The starting design was an antibody Fv modelled against a DUF2513 domain-containing protein from Pseudoramibacter, which it held through its VH chain.

Target sequence: MKLNNDCVRDILLCIEGLSFGQTLEIPDLLNAYPQYSEDELTYTCLKLSEANLIECQIYTYINMSVPGISRIMDLTSEGHQFINKIRDKTVWAKIKSKLPEAVINSIPALIQAINSLAMK

Starting design: VH: EVQLVESGGGLVQPGGSLRLSCAASGFILFLSQMNWVRQAPGKGLEWVSYITAVDGNTYYADSVKGRFTISRDNAKNSLYLQMNSLRAEDTAVYYCARAIYHLVRGGRYPVMEYWGQGTLVTVSS VL: DIVMTQSPLSLPVTPGEPASISCRSSQSLLDSNGVNLLDWYLQKPGQSPQLLIYLASYRFSGVPDRFSGSGSGTDFTLKISRVEAEDVGVYYCMQNYGLPTFGQGTRLEIK

Co-folded model of the target and the binder:
């Protein structure tokens, strides 16, 4: 499944808006962003967690090939730094227009590309 | 279980101010479009205002624009309607309503599926 | 503003008989995706409004299949195939193509 960078930003904005101690489930994100499928939201959350931008409670059963998400908890310190660079819609649109095709499919590569653009 | 409970209604003089509250439970309020809809005694429904999910953009009916302000407090999971410069025609039961987005033919459409019980505002000398 | 006009405004019905309520808008409610932005609500006596039909023809969860919505563009109809006593109340159409506006309401009563 390809990474959707708009879905990445949307999930991070949702988590940033949570009150202290408040958590999300995938249905909450489906209601806020009905344009994304359950699979796309789950995939994006898993990739954000793998890249240490968010904290999730992940579950697996013996026969599962893909982990599930029980709760989406909070941004990490790295997640906060990342969202600060892409929060503004105008800035985000400019960043997306300058991203190489290969970067679009990887959170670590996206972070590197955004950091490079910010250094200018 | 989704619940919406309005409060803050009462008697107020013309030109006065009043703040309505809508306490939400069973869902995270800022992740839904939230609406205020009013009904004058013996009359039909009139939409008043909504605030969009997440981004928090606000929209108002012409009859209240510049006098009413919709807002929310995510920490309290609550929606508000600040009503200033009140007039007799603002007398109504005020409902808060939660919209759910539906994805149909590539578009997303908010639909007011959950309603509170309402709170009565009376503007009278 | 988009003006919504309902007819009839008062609808006495014999139980078990069909009922039909018309809603007309001052401009088309059909968007670029081919979706009609028109919802139907019922307000039973002493209650808050409740959703019946959304986007002209989709029946909301838990709404009996005797309720159906149809129409497109500017002309819309809510039909009840067999009216029951519990269907008494005021029916409103509402457009959401622009900022929301309601019709005047149709009061359904048992004869």
């Amino acid at each position: 499944m390809k990474l959707n960078n708009d879905c990445v930003r949307d999930i991070l904005l949702c988590i940033e808006g949570l009150s202290f101690g408040q958590t999300l489930e995938i249905p909450d994100l489906l209601n806020a962003y009905p344009q994304y499928s359950e699979d796309e939201l789950t995939y994006t959350c898993l990739k954000l967690s793998e890249a240490n931008l968010i904290e999730c409670q992940i579950y697996t059963y013996i026969n599962m090939s893909v982990p599930g998400i029980s709760r989406i908890m909070d941004l990490t310190s790295e997640g906060h730094q990342f969202i600060n660079k892409i929060r503004d819609k105008t800035v985000w649109a400019k960043i997306k227009s300058k991203l190489p095709e290969a970067v679009i499919n990887s959170i670590p590569a996206l972070i590197q590309a955004i950091n490079s653009l910010a250094m200018k | 279980e989704v619940q919406l409970v309005e409060s803050g209604g009462g008697l107020v003089q013309p030109g006065g101010s009043l703040r309505l509250s809508c306490a939400a439970s069973g869902f995270i309020l800022f992740l839904s479009q939230m609406n205020w809809v009013r009904q004058a005694p013996g009359k039909g429904l009139e939409w008043v205002s909504y605030i969009t999910a997440v981004d928090g953009n606000t929209y108002y009916a012409d009859s209240v624009k510049g006098r009413f302000t919709i807002s929310r407090d995510n920490a309290k999971n609550s929606l508000y309607l600040q009503m200033n410069s009140l007039r007799a025609e603002d007398t109504a039961v005020y409902y808060c309503a939660r919209a759910i987005y539906h994805l149909v033919r590539g578009g997303r459409y908010p639909v007011m599926e959950y309603w509170g019980q309402g709170t009565l505002v009376t503007v009278s000398s | 503003d988009i003006v919504m006009t309902q007819s009839p405004l008062s609808l006495p019905v014999t139980p078990g008989e069909p009922a039909s309520i018309s809603c007309r808008s001052s401009q088309s409610l059909l968007d670029s995706n081919g979706v009609n932005l028109l919802d139907w609500y019922l307000q039973k006596p002493g209650q808050s409004p409740q959703l019946l039909i959304y986007l002209a023809s989709y029946r909301f969860s838990g709404v009996p299949d005797r309720f159906s919505g149809s129409g497109s563009g500017t002309d819309f109809t809510l039909k009840i195939s067999r009216v029951e006593a519990e269907d008494v109340g005021v029916y409103y159409c509402m457009q959401n193509y622009g900022l929301p506006t309601f019709g005047q309401g149709t009061r359904l009563e048992i004869k």

Residues are numbered sequentially along each chain, not by an antibody scheme. Everything said here about structures and binding comes from computed predictions, not measurements.

In CDR-H1, VH Phe30 and Leu31 lay against the target's Cys14, Gly17, Leu18, Asp28 and Ala32, while VH Ser32 hydrogen-bonded to target Asn31. In CDR-H2, VH Val54 met target Tyr33 and VH Asp55 formed a salt bridge with target Lys89. CDR-H3 covered the target loop bearing Pro34 and Gln35, and the backbone of framework VH Ala75 hydrogen-bonded to target Ser19. Each step mutated the template, meaning the best design so far, and was compared with it.

The first step was VH Leu103Lys, at a CDR-H3 leucine that rested on target Pro34 and Gln35. In this variant, predicted recognition of the target was poorer than in the template. The model could not place it reliably, so its contacts were unknown. A charged amine may have been a poor replacement for a leucine covering the nonpolar proline ring.

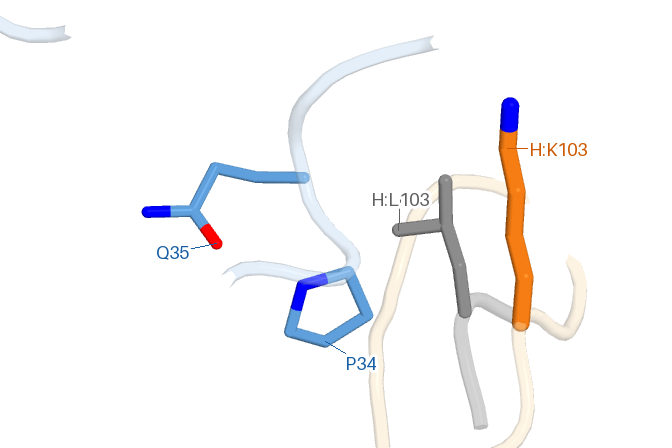
VH Leu103Lys laid onto the template's pose near target Pro34 and Gln35, with the old side chain gray, the new one orange and target residues blue. Dashes in these pictures mark polar contacts in a single prediction; the description keeps to bonds found in a majority of the models.

The VH Phe30Leu variant replaced the ring that lay against target Gly17 and Leu18. It was predicted to be neither clearly stronger nor weaker as a binder, and the template stayed. VH Leu30 reached only Gly17, and the contacts of VH Ser32 with target Asn31 and VH Val54 with target Tyr33 disappeared. A smaller hydrophobic group seemed adequate here, despite those losses.

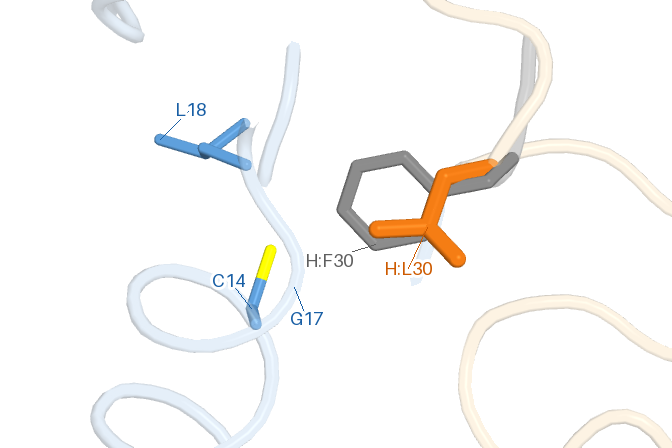
VH Phe30Leu beside target Cys14, Gly17 and Leu18.

VH Ile28Val shortened a CDR-H1 side chain that only grazed target Leu18, Gln22, Thr23, Leu24 and Asp28. The predicted strength of binding shrank. No dependable bound arrangement emerged, and such faint original contacts did not readily explain the cost of one methyl group.

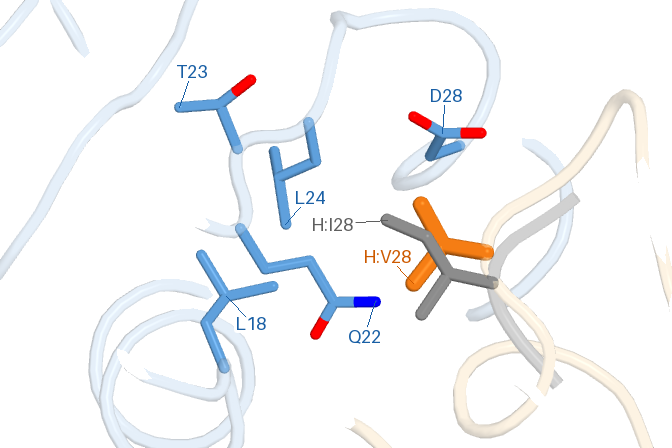
VH Ile28Val with target Leu18, Gln22, Thr23, Leu24 and Asp28.

VH Ile100Val made the same trim in CDR-H3, where the isoleucine just brushed target Asn31. The modelled complex was likely looser than with the template, and its geometry was uncertain. The isoleucine may have supported the shape of its own loop, though the contacts could not show this.

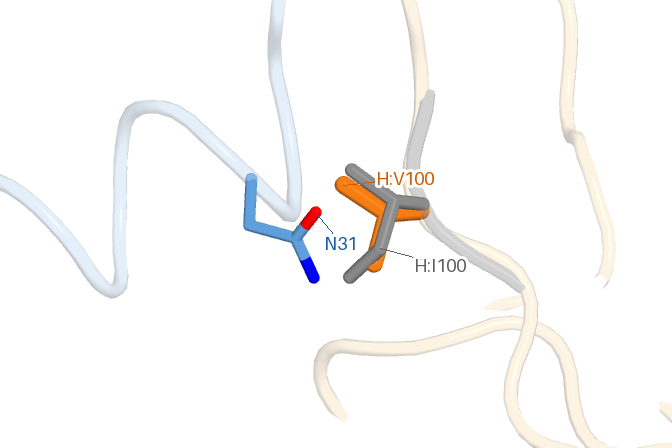
VH Ile100Val laid onto the template's pose next to target Asn31.

Next came VH Arg108Phe, at a CDR-H3 arginine that leaned on target Pro34 and hydrogen-bonded to Gln35. Predicted recognition fell below that of the template. The variant had no well-defined position on the target. Aromatic rings often pair well with proline, but this bulky, rigid one may not have fitted the available space.

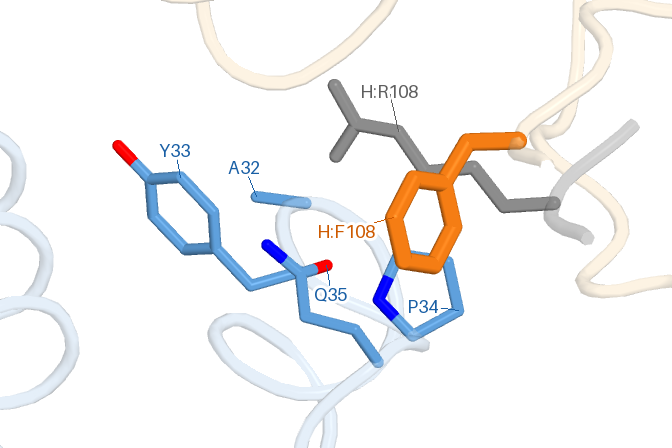
VH Arg108Phe by the target stretch from Ala32 to Gln35.

The VH Leu31Phe variant enlarged the leucine seated among target Cys14, Asp28 and Ala32. It was computed to be the weaker binder, and could not be docked with any certainty. All three of those target residues lie in helices, which probably left little room to yield to a ring.

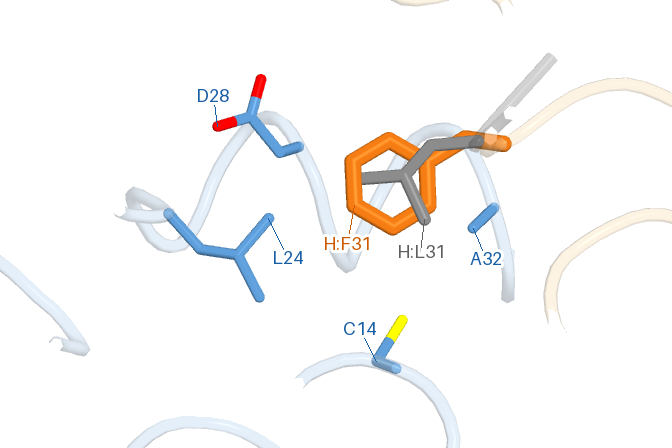
VH Leu31Phe among target Cys14, Leu24, Asp28 and Ala32.

VH Arg108Val returned to the arginine that touched target Pro34 and hydrogen-bonded to Gln35. The predicted strength of binding grew greatly, and this variant became the template. VH Val108 nestled against both residues, and VH Tyr101 gained contact with target Ala32. The arginine's hydrogen bond was evidently dispensable. Taken with the phenylalanine result, this suggested that compactness, more than hydrophobicity alone, let CDR-H3 settle against the target loop.

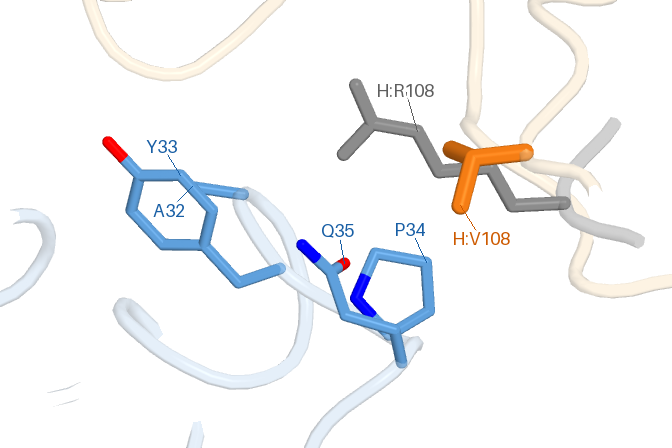
VH Arg108Val alongside target Ala32, Tyr33, Pro34 and Gln35.

VH Val54Thr swapped a methyl for a hydroxyl on a CDR-H2 residue that, in the new template, pressed against target Leu13. The modelled complex was likely far looser than with the template. VH Thr54 merely skimmed target Tyr33. Elsewhere, VH Leu31 lost target Asp28, VH Tyr101 lost target Ala32, and framework VH Asn74 lost a hydrogen bond to the backbone of target Gly17. Since threonine and valine are nearly the same shape, the likely cause was a polar group on a hydrophobic patch, unsettling the wider interface.

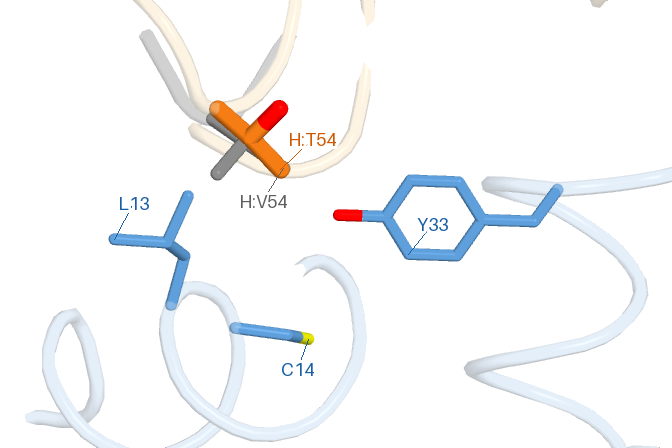
VH Val54Thr near target Leu13, Cys14 and Tyr33.

VH Asp55Glu lengthened the acid that paired with target Lys89. Predicted recognition improved, and the mutation joined Arg108Val in the template. VH Glu55 formed salt bridges with both Arg9 and Lys89 of the target and also lay against Leu13. The extra methylene apparently supplied both the reach to the arginine and some nonpolar surface for the leucine.

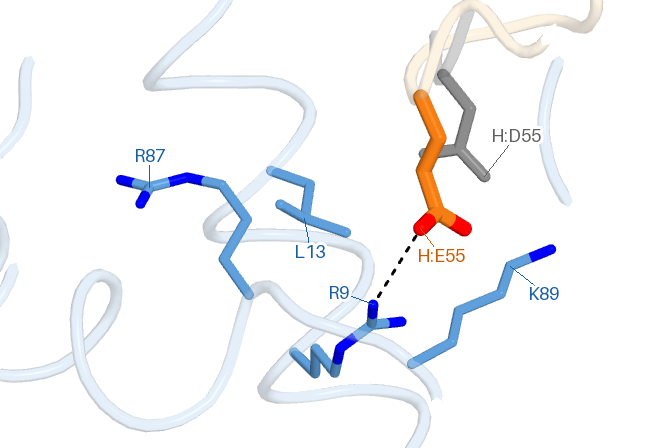
VH Asp55Glu with target Arg9, Leu13, Arg87 and Lys89.

The VH Ile28Val mutation was then made on this template, where the isoleucine lightly touched target Gln22, Thr23, Leu24 and Asp28. The variant was predicted to be the weaker binder. VH Val28 did make close contact with target Leu24, so the contacts did not account for the result. The same preference on two templates hinted that isoleucine helped to shape CDR-H1.

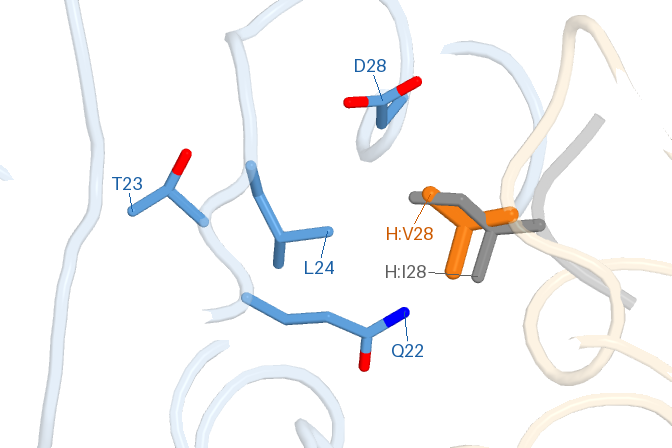
VH Ile28Val beside target Gln22, Thr23, Leu24 and Asp28.

VH Phe30Gln put an amide in place of the ring, which by then covered target Cys14, Gly17 and Leu18. The computed strength of binding declined. VH Gln30 hydrogen-bonded to target Gln22 and the backbone of Gly17, but gave up the nonpolar contacts. Those bonds, competing with water, probably could not repay the loss. Leucine's earlier tolerance also fitted a need for hydrophobic character here.

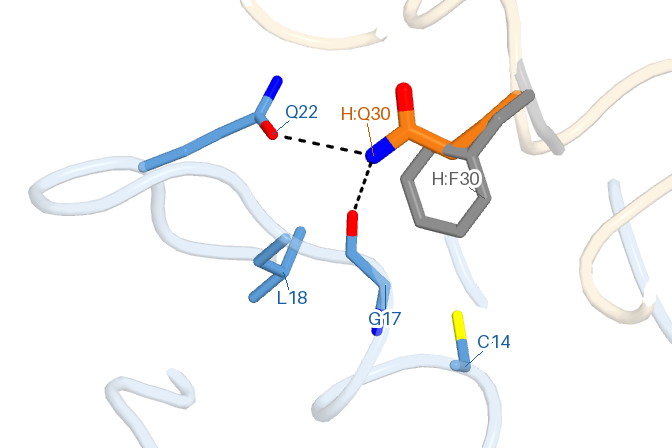
VH Phe30Gln near target Cys14, Gly17, Leu18 and Gln22.

VH Asn57Asp added a negative charge at a CDR-H2 position with no lasting contact to the target. The modelled complex was likely tighter than with the template, and the mutation was carried forward. VH Asp57 took over the salt bridge to target Lys89, while VH Glu55 kept its bridge to target Arg9. Giving each basic residue its own acid seemed to work better than sharing one between them.

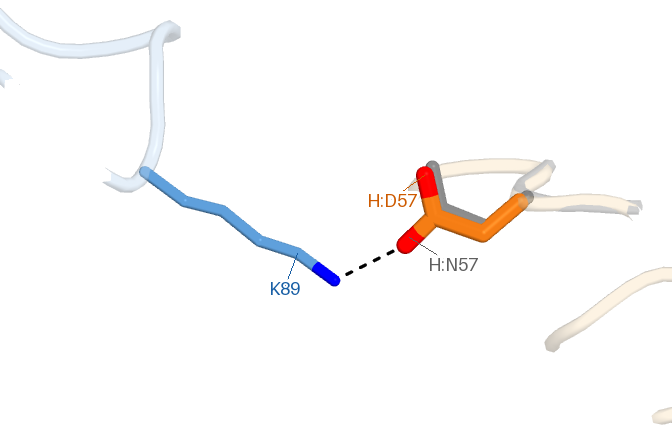
VH Asn57Asp with target Lys89.

VH Glu55Asp restored the shorter acid, replacing a glutamate that paired with target Arg9 and lay along Leu13 and Lys89. Predicted recognition was poorer than in the template. VH Asp55 bridged to Lys89 but reached neither Arg9 nor Leu13, and VH Val54 lost contact with target Cys14. With the charge unchanged and VH Asp57 already placed to serve the lysine, the result pointed again to side-chain length.

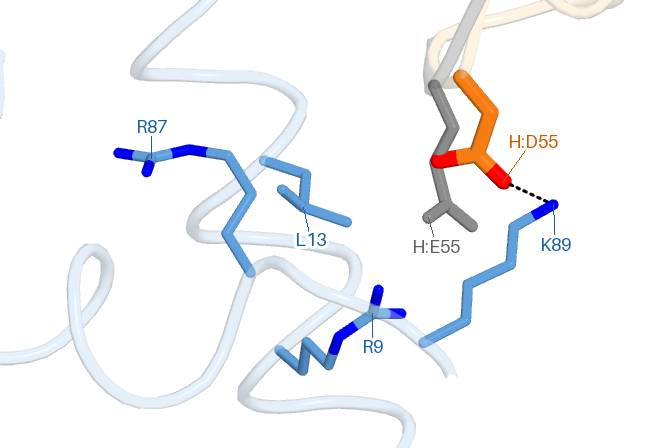
VH Glu55Asp among target Arg9, Leu13, Arg87 and Lys89.

The VH Leu31Arg variant brought a positive charge to the position contacting target Cys14, Asp28 and Ala32. It was predicted to be by far the weaker binder, and no trustworthy complex was obtained. Although target Asp28 offered a possible partner, arginine, like phenylalanine, was probably too large for the site, with the added cost of burying a charge.

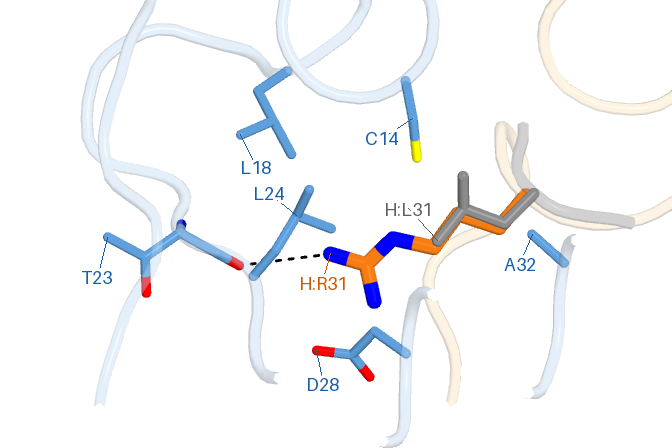
VH Leu31Arg with target Cys14, Leu18, Thr23, Leu24, Asp28 and Ala32.

The best design overall carried VH Asp55Glu/Asn57Asp/Arg108Val, with VL unchanged. It was predicted to bind far better than the starting design, through a confidently modelled interface.

Final design: VH: EVQLVESGGGLVQPGGSLRLSCAASGFILFLSQMNWVRQAPGKGLEWVSYITAVEGDTYYADSVKGRFTISRDNAKNSLYLQMNSLRAEDTAVYYCARAIYHLVRGGVYPVMEYWGQGTLVTVSS VL: DIVMTQSPLSLPVTPGEPASISCRSSQSLLDSNGVNLLDWYLQKPGQSPQLLIYLASYRFSGVPDRFSGSGSGTDFTLKISRVEAEDVGVYYCMQNYGLPTFGQGTRLEIK

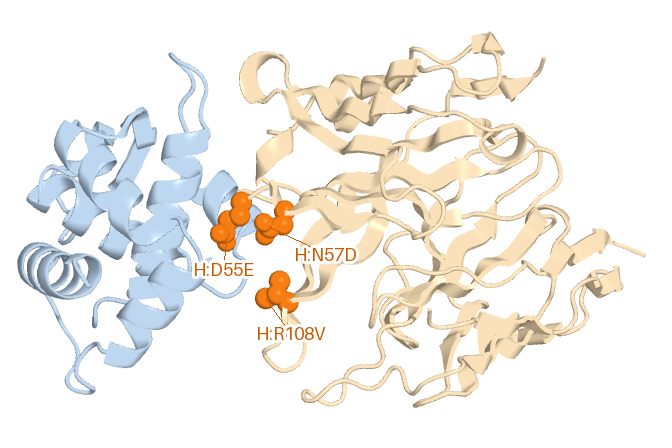
The whole final complex, with the target pale blue, the binder pale orange and the side chains that differ from the start as orange spheres.

For this target, the predictions favored a closely fitted hydrophobic center with acids beside it. The target surface formed by Leu13, Cys14, Gly17, Leu18, Ala32 and Tyr33 was best served by phenylalanine at VH 30 (leucine did about as well on the starting design), leucine at VH 31 and valine at VH 54. Target Pro34 and Gln35 suited VH Leu103 and a compact valine at VH 108, with VH Tyr101 lying across Ala32 and Pro34. Target Arg9 and Lys89 favored separate acids, a long glutamate at VH 55 and an aspartate at VH 57. Framework VH Asn74 and Ala75 added hydrogen bonds to target Gly17 and Ser19, though neither was varied.

The predictions disfavored polar or charged replacements at VH 30, 31, 54 and 103, bulky side chains at VH 31 and 108, and a shorter acid at VH 55. They also favored keeping VH Ile28 and Ile100, which hardly touched the target yet fared worse as valine.